# Reading an interface: a minibinder against a Micrococcaceae anti-sigma factor

The target is an anti-sigma factor from Micrococcaceae, or possibly one domain of it. The binding site is a loop and the start of the helix after it, together with a stretch near the N-terminus. The binder is a helical miniprotein of 83 residues.

Target sequence: MNSSHLVRYLTDPRGPEEVLPALEPAELAELLDALYQNLDTPEPEFGAEAWYEMAVEESCRRAASPDGASQRLA

Starting binder: SKEEIKKILKEEKAAVKKIEKERNKVRRAIEKLVDETAKKNPGISFADAMKIKEPIRKEKAAKYNQQIAKEEAKYQKLLDAAN

The target loop runs from P42 to G47 and includes the aromatic F46, and the next helix presents E49, A50 and M54. The binder's first helix meets this site with residues from E20 to V34, and its second helix with residues from F46 to R57. Both chains happen to have an F46, so watch which one is meant.

All structures and binding effects here are computed, not measured. Each candidate is made from, and compared with, the best design so far, called the baseline.

## 1. E20Y/N65K

With E20Y/N65K, the predicted complex appears far less stable than that of the starting binder. Originally, binder E20 in the first helix rests on target P42, while binder N65 in the second only grazes target E43. The mutant cannot be placed reliably, so there are no new contacts to interpret, and this pair alone cannot tell us which mutation is responsible. Neither is kept.

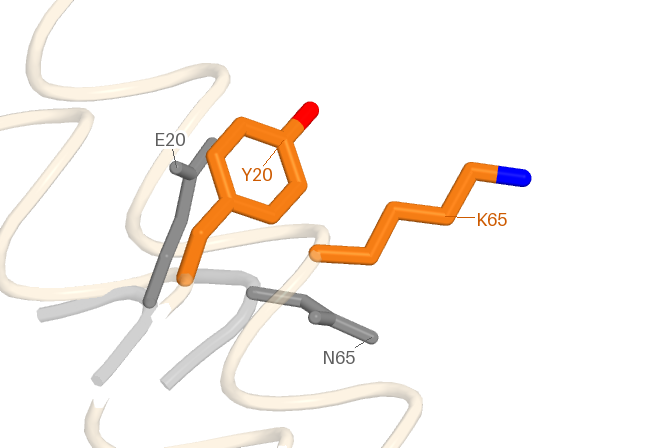
E20Y/N65K with the old binder overlaid on the new pose, old side chains in gray and new ones in orange; target residues, blue in other close-ups, are too distant to be drawn. In every panel, a dashed line is a polar contact in that particular model; only those that persist from model to model count as bonds in the text.

## 2. K53F

K53F is a predicted loss for binding. Binder K53, in the second helix, lies against target F46, and with phenylalanine there the binding mode becomes uncertain. Pairing aromatic rings can be favorable, but a rigid ring may not fit where a flexible lysine does. The starting binder remains the baseline.

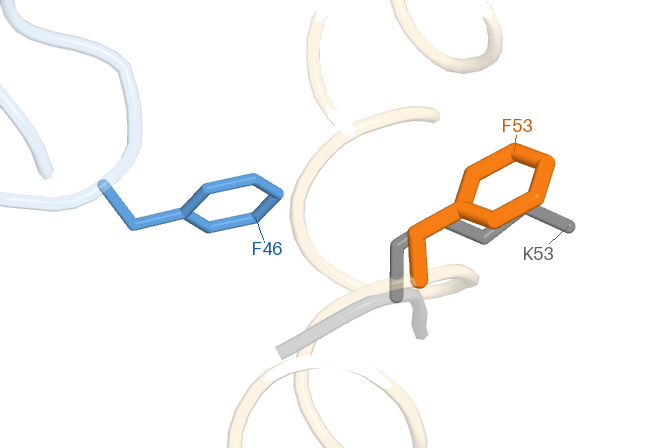
K53F, shown with target F46.

## 3. E31H

After E31H, the binder is expected to hold the target far more loosely than the baseline does. Binder E31, in the first helix, sits against target F46 and G47 and hydrogen-bonds to the backbone of target G47 and A50. A carboxylate suits the start of a helix, where backbone NH groups lack partners. Histidine probably cannot reproduce that arrangement, and no dependable pose emerges. E31 stays.

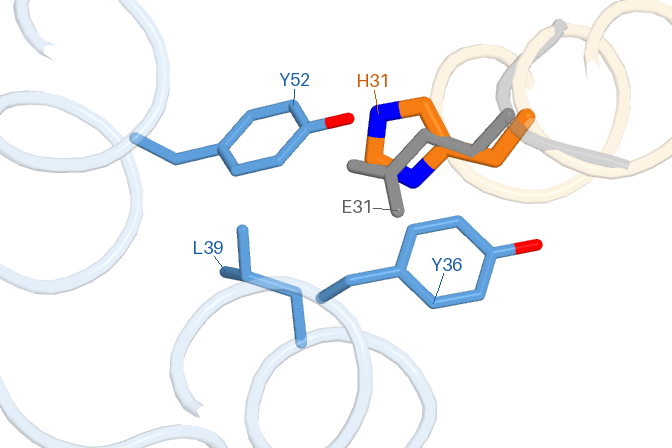
E31H, with the old binder overlaid on the new pose and target Y36, L39 and Y52 drawn.

## 4. I30A

For I30A, the computed verdict is a large loss. Binder I30 gives target F46 a hydrophobic surface on the first helix, and the alanine version has no trustworthy placement. Trimming the side chain to a methyl group, with its neighbors unchanged, plausibly leaves the target's ring poorly enclosed. The baseline is unchanged.

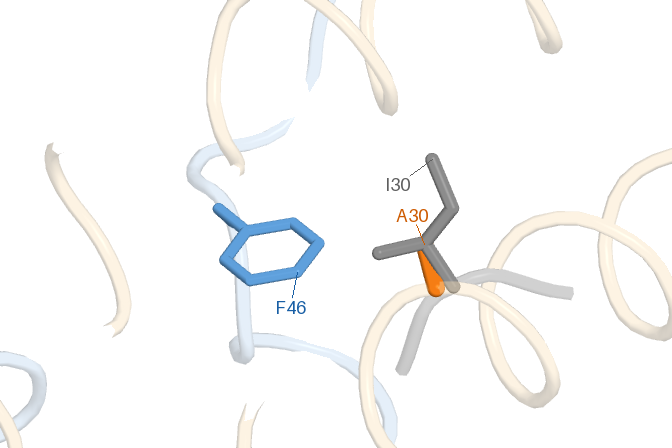
I30A, shown with target F46.

## 5. E20Y

Carrying E20Y alone, the modelled complex appears less stable than the baseline. Binder E20 touches target P42, but the tyrosine version gives no firm pose, so contacts do not reveal the cause. The loss is smaller than in candidate 1, which suggests that N65K adds harm in that pair. E20 is retained.

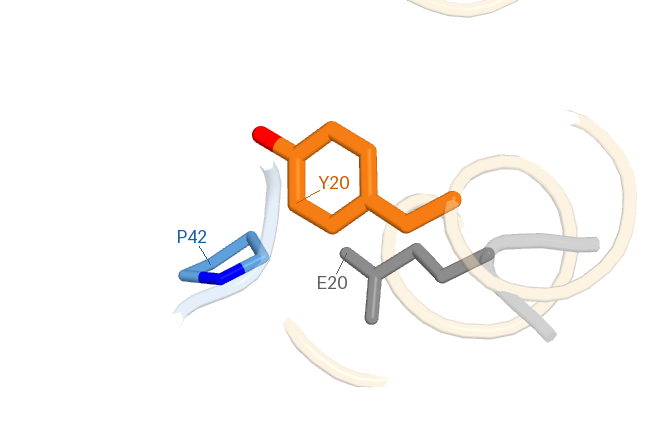
E20Y, shown with target P42.

## 6. I30A/R57Y

I30A/R57Y is a predicted gain for binding. Binder positions 30 and 57 lie on different helices, and both contact target F46 before and after the change. Since I30A alone is a large predicted loss, R57Y more than compensates for it. A reasonable inference is that tyrosine supplies a broad aromatic surface for the target's ring while alanine leaves it room. R57Y is not tested with I30, so we cannot say whether the alanine is needed. Both mutations enter the baseline.

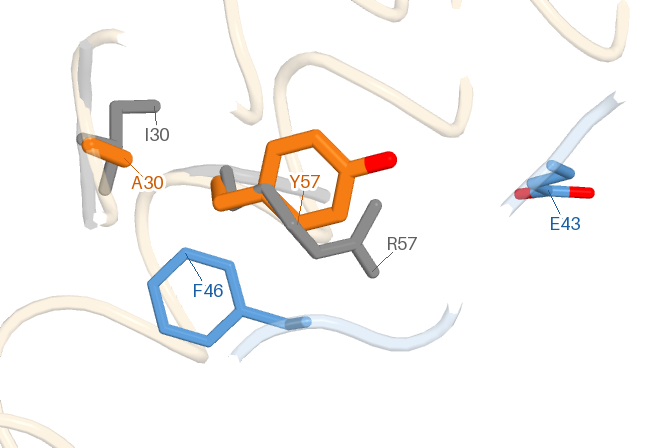
I30A/R57Y, shown with target E43 and F46.

## 7. D35V

After D35V, the binder is predicted to grip the target far more tightly than the baseline does. Binder D35, in the first helix, only brushes target M54, and V35 only brushes target A50, so direct contacts do not explain an effect this large. Removing a charge beside nonpolar residues of a generally acidic target may help. D35V is carried forward.

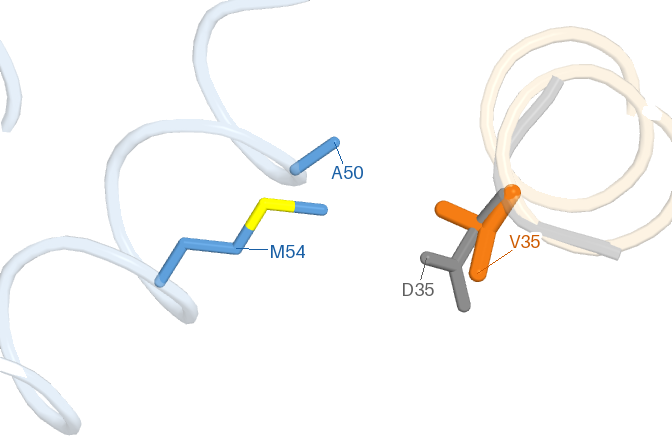
D35V, shown with target A50 and M54.

## 8. M50N

The computed verdict on M50N is a large loss. Binder M50, in the second helix, lies across target F46 and G47, whereas asparagine keeps only the contact with the phenylalanine. Glycine has no side chain, so a partner must reach in close to its backbone. The shorter, polar asparagine seems ill suited to that job, and M50 stays.

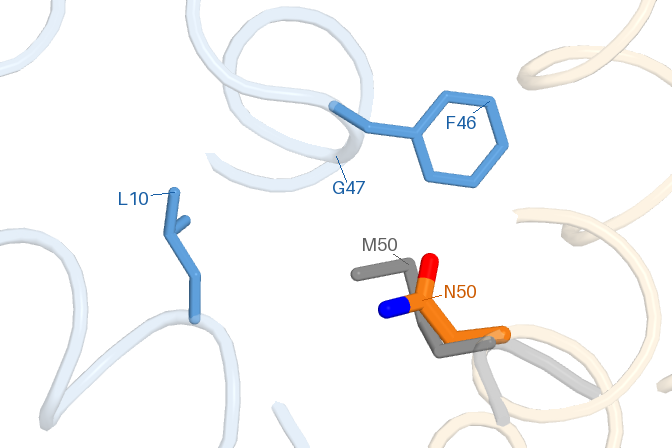
M50N, shown with target L10, F46 and G47.

## 9. F46H

With F46H in the binder, the predicted complex appears less stable than the baseline. The binder's own F46, in the second helix, nestles among target P16, A50, W51 and M54, a nonpolar patch. The histidine version adopts a different pose, with H46 hydrogen-bonded to target E57. A more polar ring is probably a poorer match for the patch, and the new arrangement does not appear to make up for leaving it. The phenylalanine is kept.

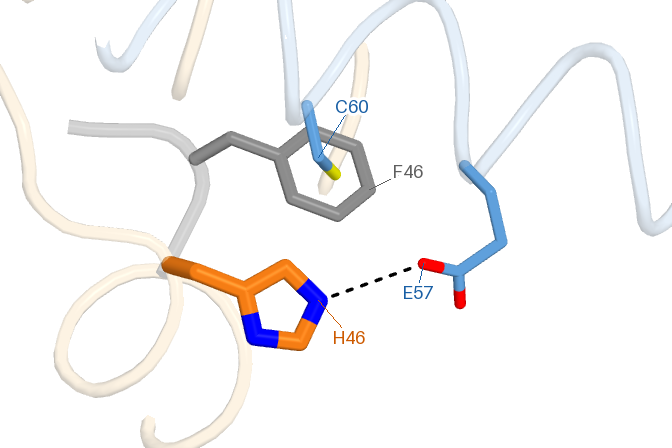
Binder F46H, with the old binder overlaid on the new pose and target E57 and C60 drawn.

## 10. E20F/E31W

E20F/E31W is a large predicted loss for binding. In this baseline, binder E20 only skims target P42, while binder E31 contacts target F46, G47 and E49 and hydrogen-bonds to the backbone of target G47, E49 and A50. The double mutant has no reliable pose. Tryptophan cannot accept those hydrogen bonds, making E31W the likelier cause, but an aromatic at position 20 also fares poorly in candidate 5, and the effects are not separated. Both mutations are dropped.

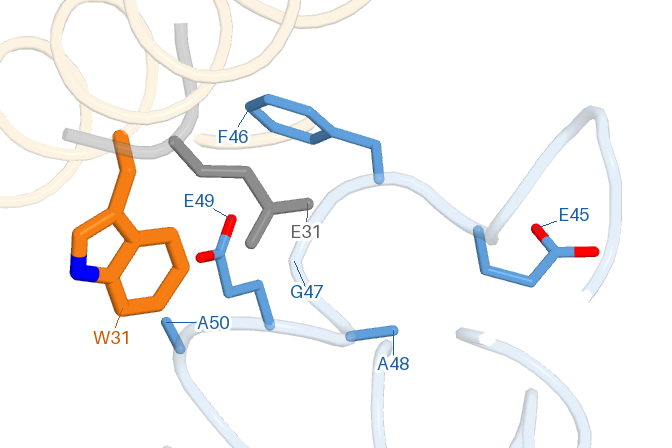
The E31W mutation, shown with target residues E45 through A50.

## 11. K53S

After K53S, the binder is expected to hold on about as tightly as the baseline does. Serine touches target F46, as lysine does. Read alongside K53F, this suggests that binder position 53 needs neither a positive charge nor a long chain, although a bulky ring may be unwelcome. With no gain, the baseline keeps K53.

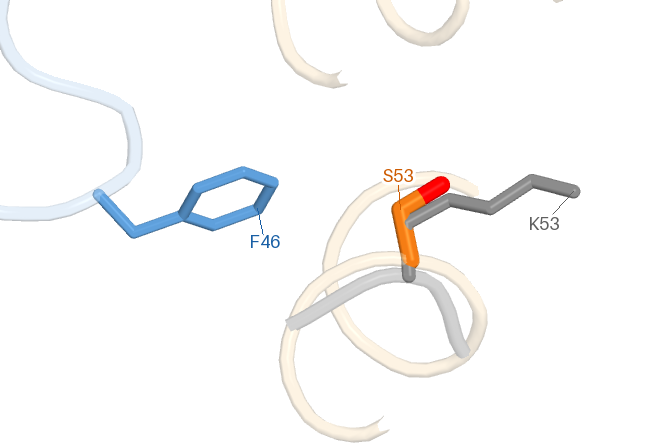
K53S, shown with target F46.

## 12. E54T

For E54T, the computed verdict is a gain. Binder position 54, in the second helix, contacts target F46 with either side chain. Elsewhere, binder R28 stops packing against target E49, though the two form a salt bridge in the new model. These contacts offer no clear explanation, but a compact, uncharged threonine may be easier to bury beside a phenyl ring than a carboxylate. E54T joins the baseline.

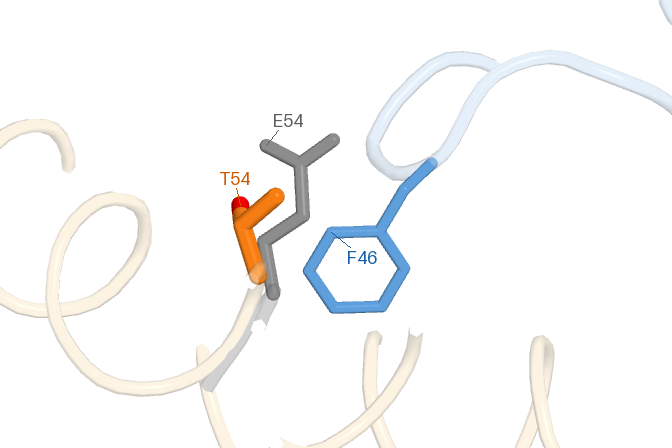
E54T, shown with target F46.

## 13. V34I

Carrying V34I, the modelled complex appears about as stable as the baseline. At this position in the binder's first helix, both valine and isoleucine lean on target F46. Both are branched and hydrophobic, and the extra carbon seems to be accommodated without benefit. V34 stays.

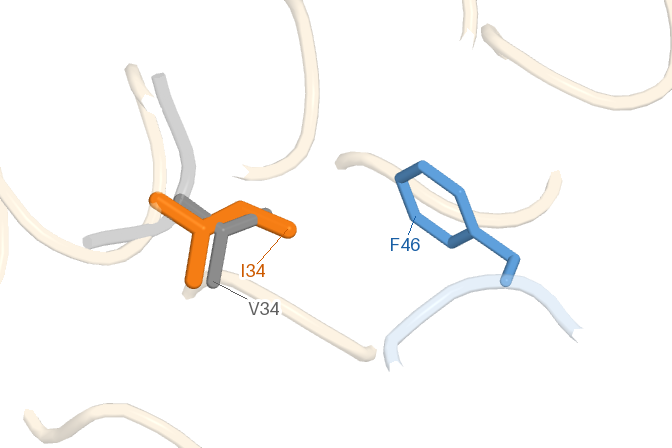
V34I, shown with target F46.

## 14. R27G

R27G is predicted to be a large loss for binding. Binder R27, in the first helix, lies along target P44 and forms a salt bridge with target E49. With glycine, the binder has no well-defined position on the target. Glycine removes both the charge and the packing surface, and it can also destabilize a helix, so several causes are possible. R27 is retained.

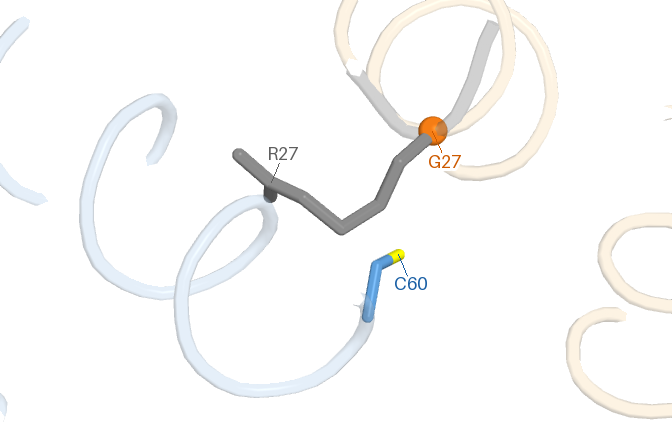
R27G, with the old binder overlaid on the new pose and target C60 drawn.

## 15. R28K/E31D

After R28K/E31D, the predicted hold on the target is far looser than the baseline's. Binder R28 forms a salt bridge with target E49, whereas K28 merely rests against it. Binder D31 keeps the backbone hydrogen bonds to target G47, E49 and A50, and both it and binder V35 now pack against target A50. The close approach of like charges between binder E31 and target E49 also disappears.

Much of that sounds favorable, which is a warning against judging by contacts alone. The lost salt bridge may be costly, or the shorter aspartate may bond with poorer geometry. The pair does not distinguish these explanations, and neither mutation is kept.

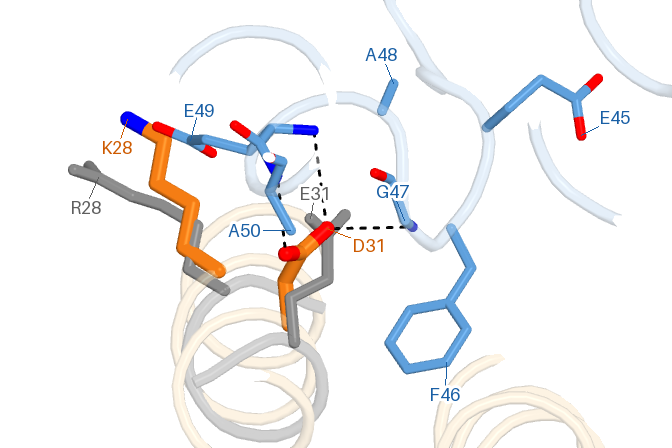
R28K/E31D, shown with target residues E45 through A50.

## 16. M50I

The computed verdict on M50I is a large loss. Like asparagine, isoleucine at binder position 50 touches target F46 but gives up methionine's contact with target G47. Because a polar and a nonpolar replacement behave alike, hydrophobicity alone seems insufficient. Methionine's length and flexibility probably matter, and it stays.

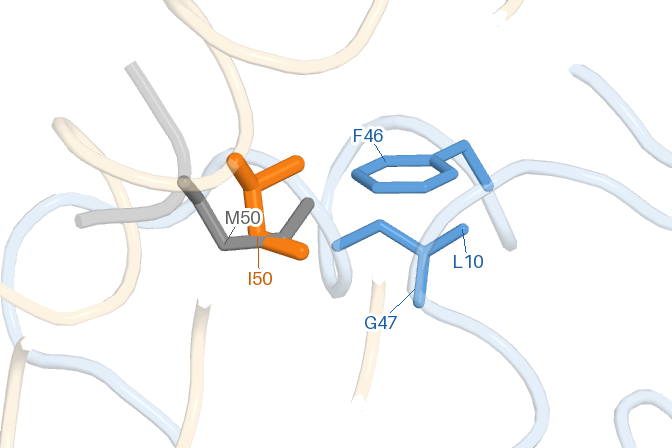
M50I, shown with target L10, F46 and G47.

## 17. T54W

With T54W, the predicted complex appears less stable than the baseline. Tryptophan maintains threonine's contact with target F46, and binder R27 gains a contact with that ring too, so no missing contact explains the result. So large a side chain may crowd the residues around the ring. T54 is kept.

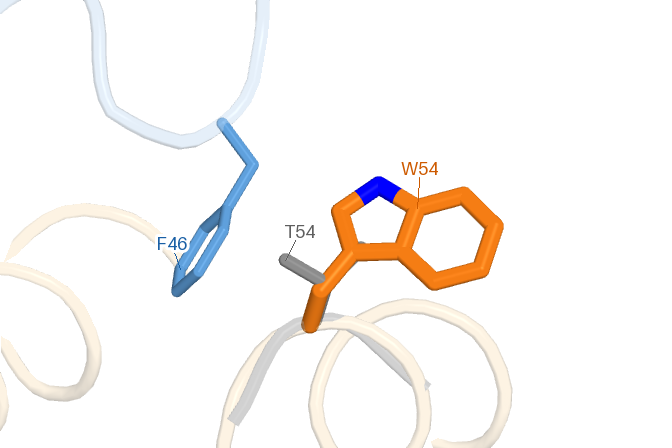
T54W, shown with target F46.

## 18. R27M

R27M is a large computed loss for binding. Methionine could in principle imitate the packing of binder R27 against target P44, but it cannot form the salt bridge to target E49, and no credible pose is found. Unlike glycine, methionine is long and comfortable in a helix, so the two results together point to arginine's charged tip as the important feature. R27 stays.

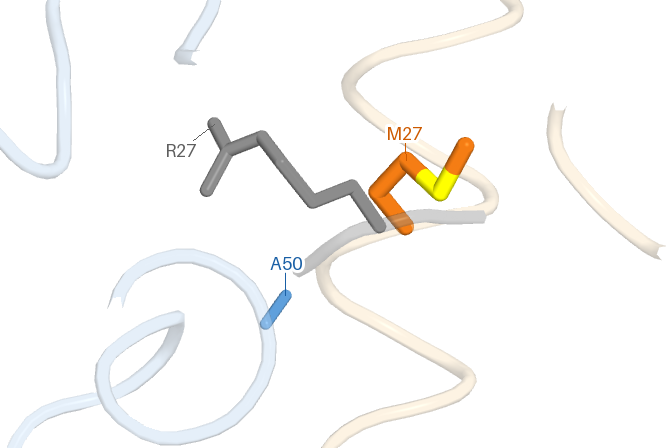
R27M, with the old binder overlaid on the new pose and target A50 drawn.

## 19. F46K

After F46K, the binder is expected to hold the target far more loosely than the baseline does. The binder ring that sits among target P16, A50, W51 and M54 becomes a charged chain, and the pose is no longer dependable. Together with F46H, this suggests that the patch prefers a nonpolar partner and tolerates a charge even less than a polar ring. The mutation is dropped.

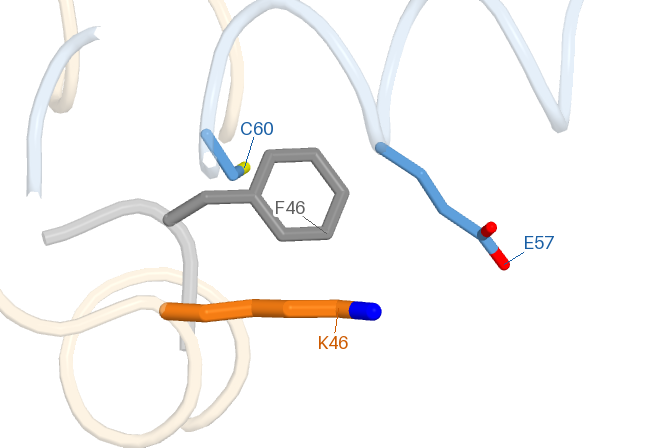
Binder F46K, with the old binder overlaid on the new pose and target E57 and C60 drawn.

## The best design

The best design is candidate 12, which carries I30A/D35V/E54T/R57Y relative to the start. It is predicted to bind far better than the starting binder, and its interface is modelled with confidence.

Final binder: SKEEIKKILKEEKAAVKKIEKERNKVRRAAEKLVVETAKKNPGISFADAMKIKTPIYKEKAAKYNQQIAKEEAKYQKLLDAAN

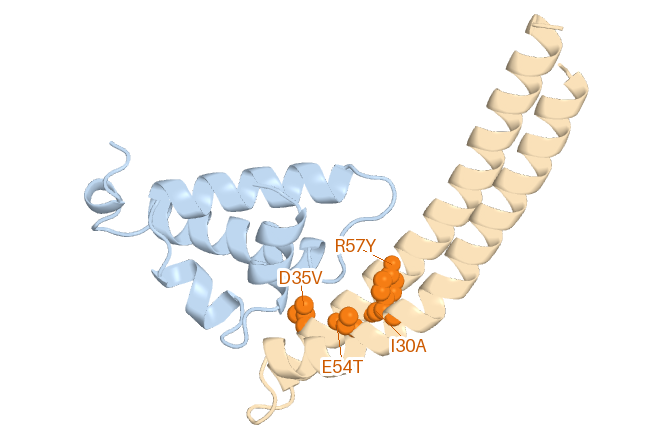
The whole final complex, with the target in pale blue, the binder in pale orange and the side chains of I30A/D35V/E54T/R57Y as orange spheres.

## What this target wants from a binder

The predictions favor a fitted pocket around target F46, lined by binder A30, E31, V34, M50, K53, T54 and Y57. Alanine at 30 is favored in combination with tyrosine at 57, but not alone. Position 50 does best with methionine, which also reaches target G47, and position 54 with a compact, uncharged threonine. There is some latitude at 34, which accepts isoleucine, and at 53, which accepts serine.

Around that pocket, the models favor glutamate at binder position 31 to bond with the backbone where the target helix begins, and arginine at 27 to pair with target E49. Binder R28 also pairs with target E49, and binder R23 with target E43, although neither is tested on its own. Binder position 46 does best with phenylalanine against the patch of target P16, A50, W51 and M54. At binder position 35, valine is strongly preferred to aspartate despite making little contact.

The predictions argue against bulky aromatics at binder positions 20, 53 and 54, polar or charged residues at 46, shorter side chains at 50, and removing the charge at 27 or 31. Even the charge-preserving pair R28K/E31D is strongly disfavored, so side-chain reach and shape appear to matter here along with chemical class.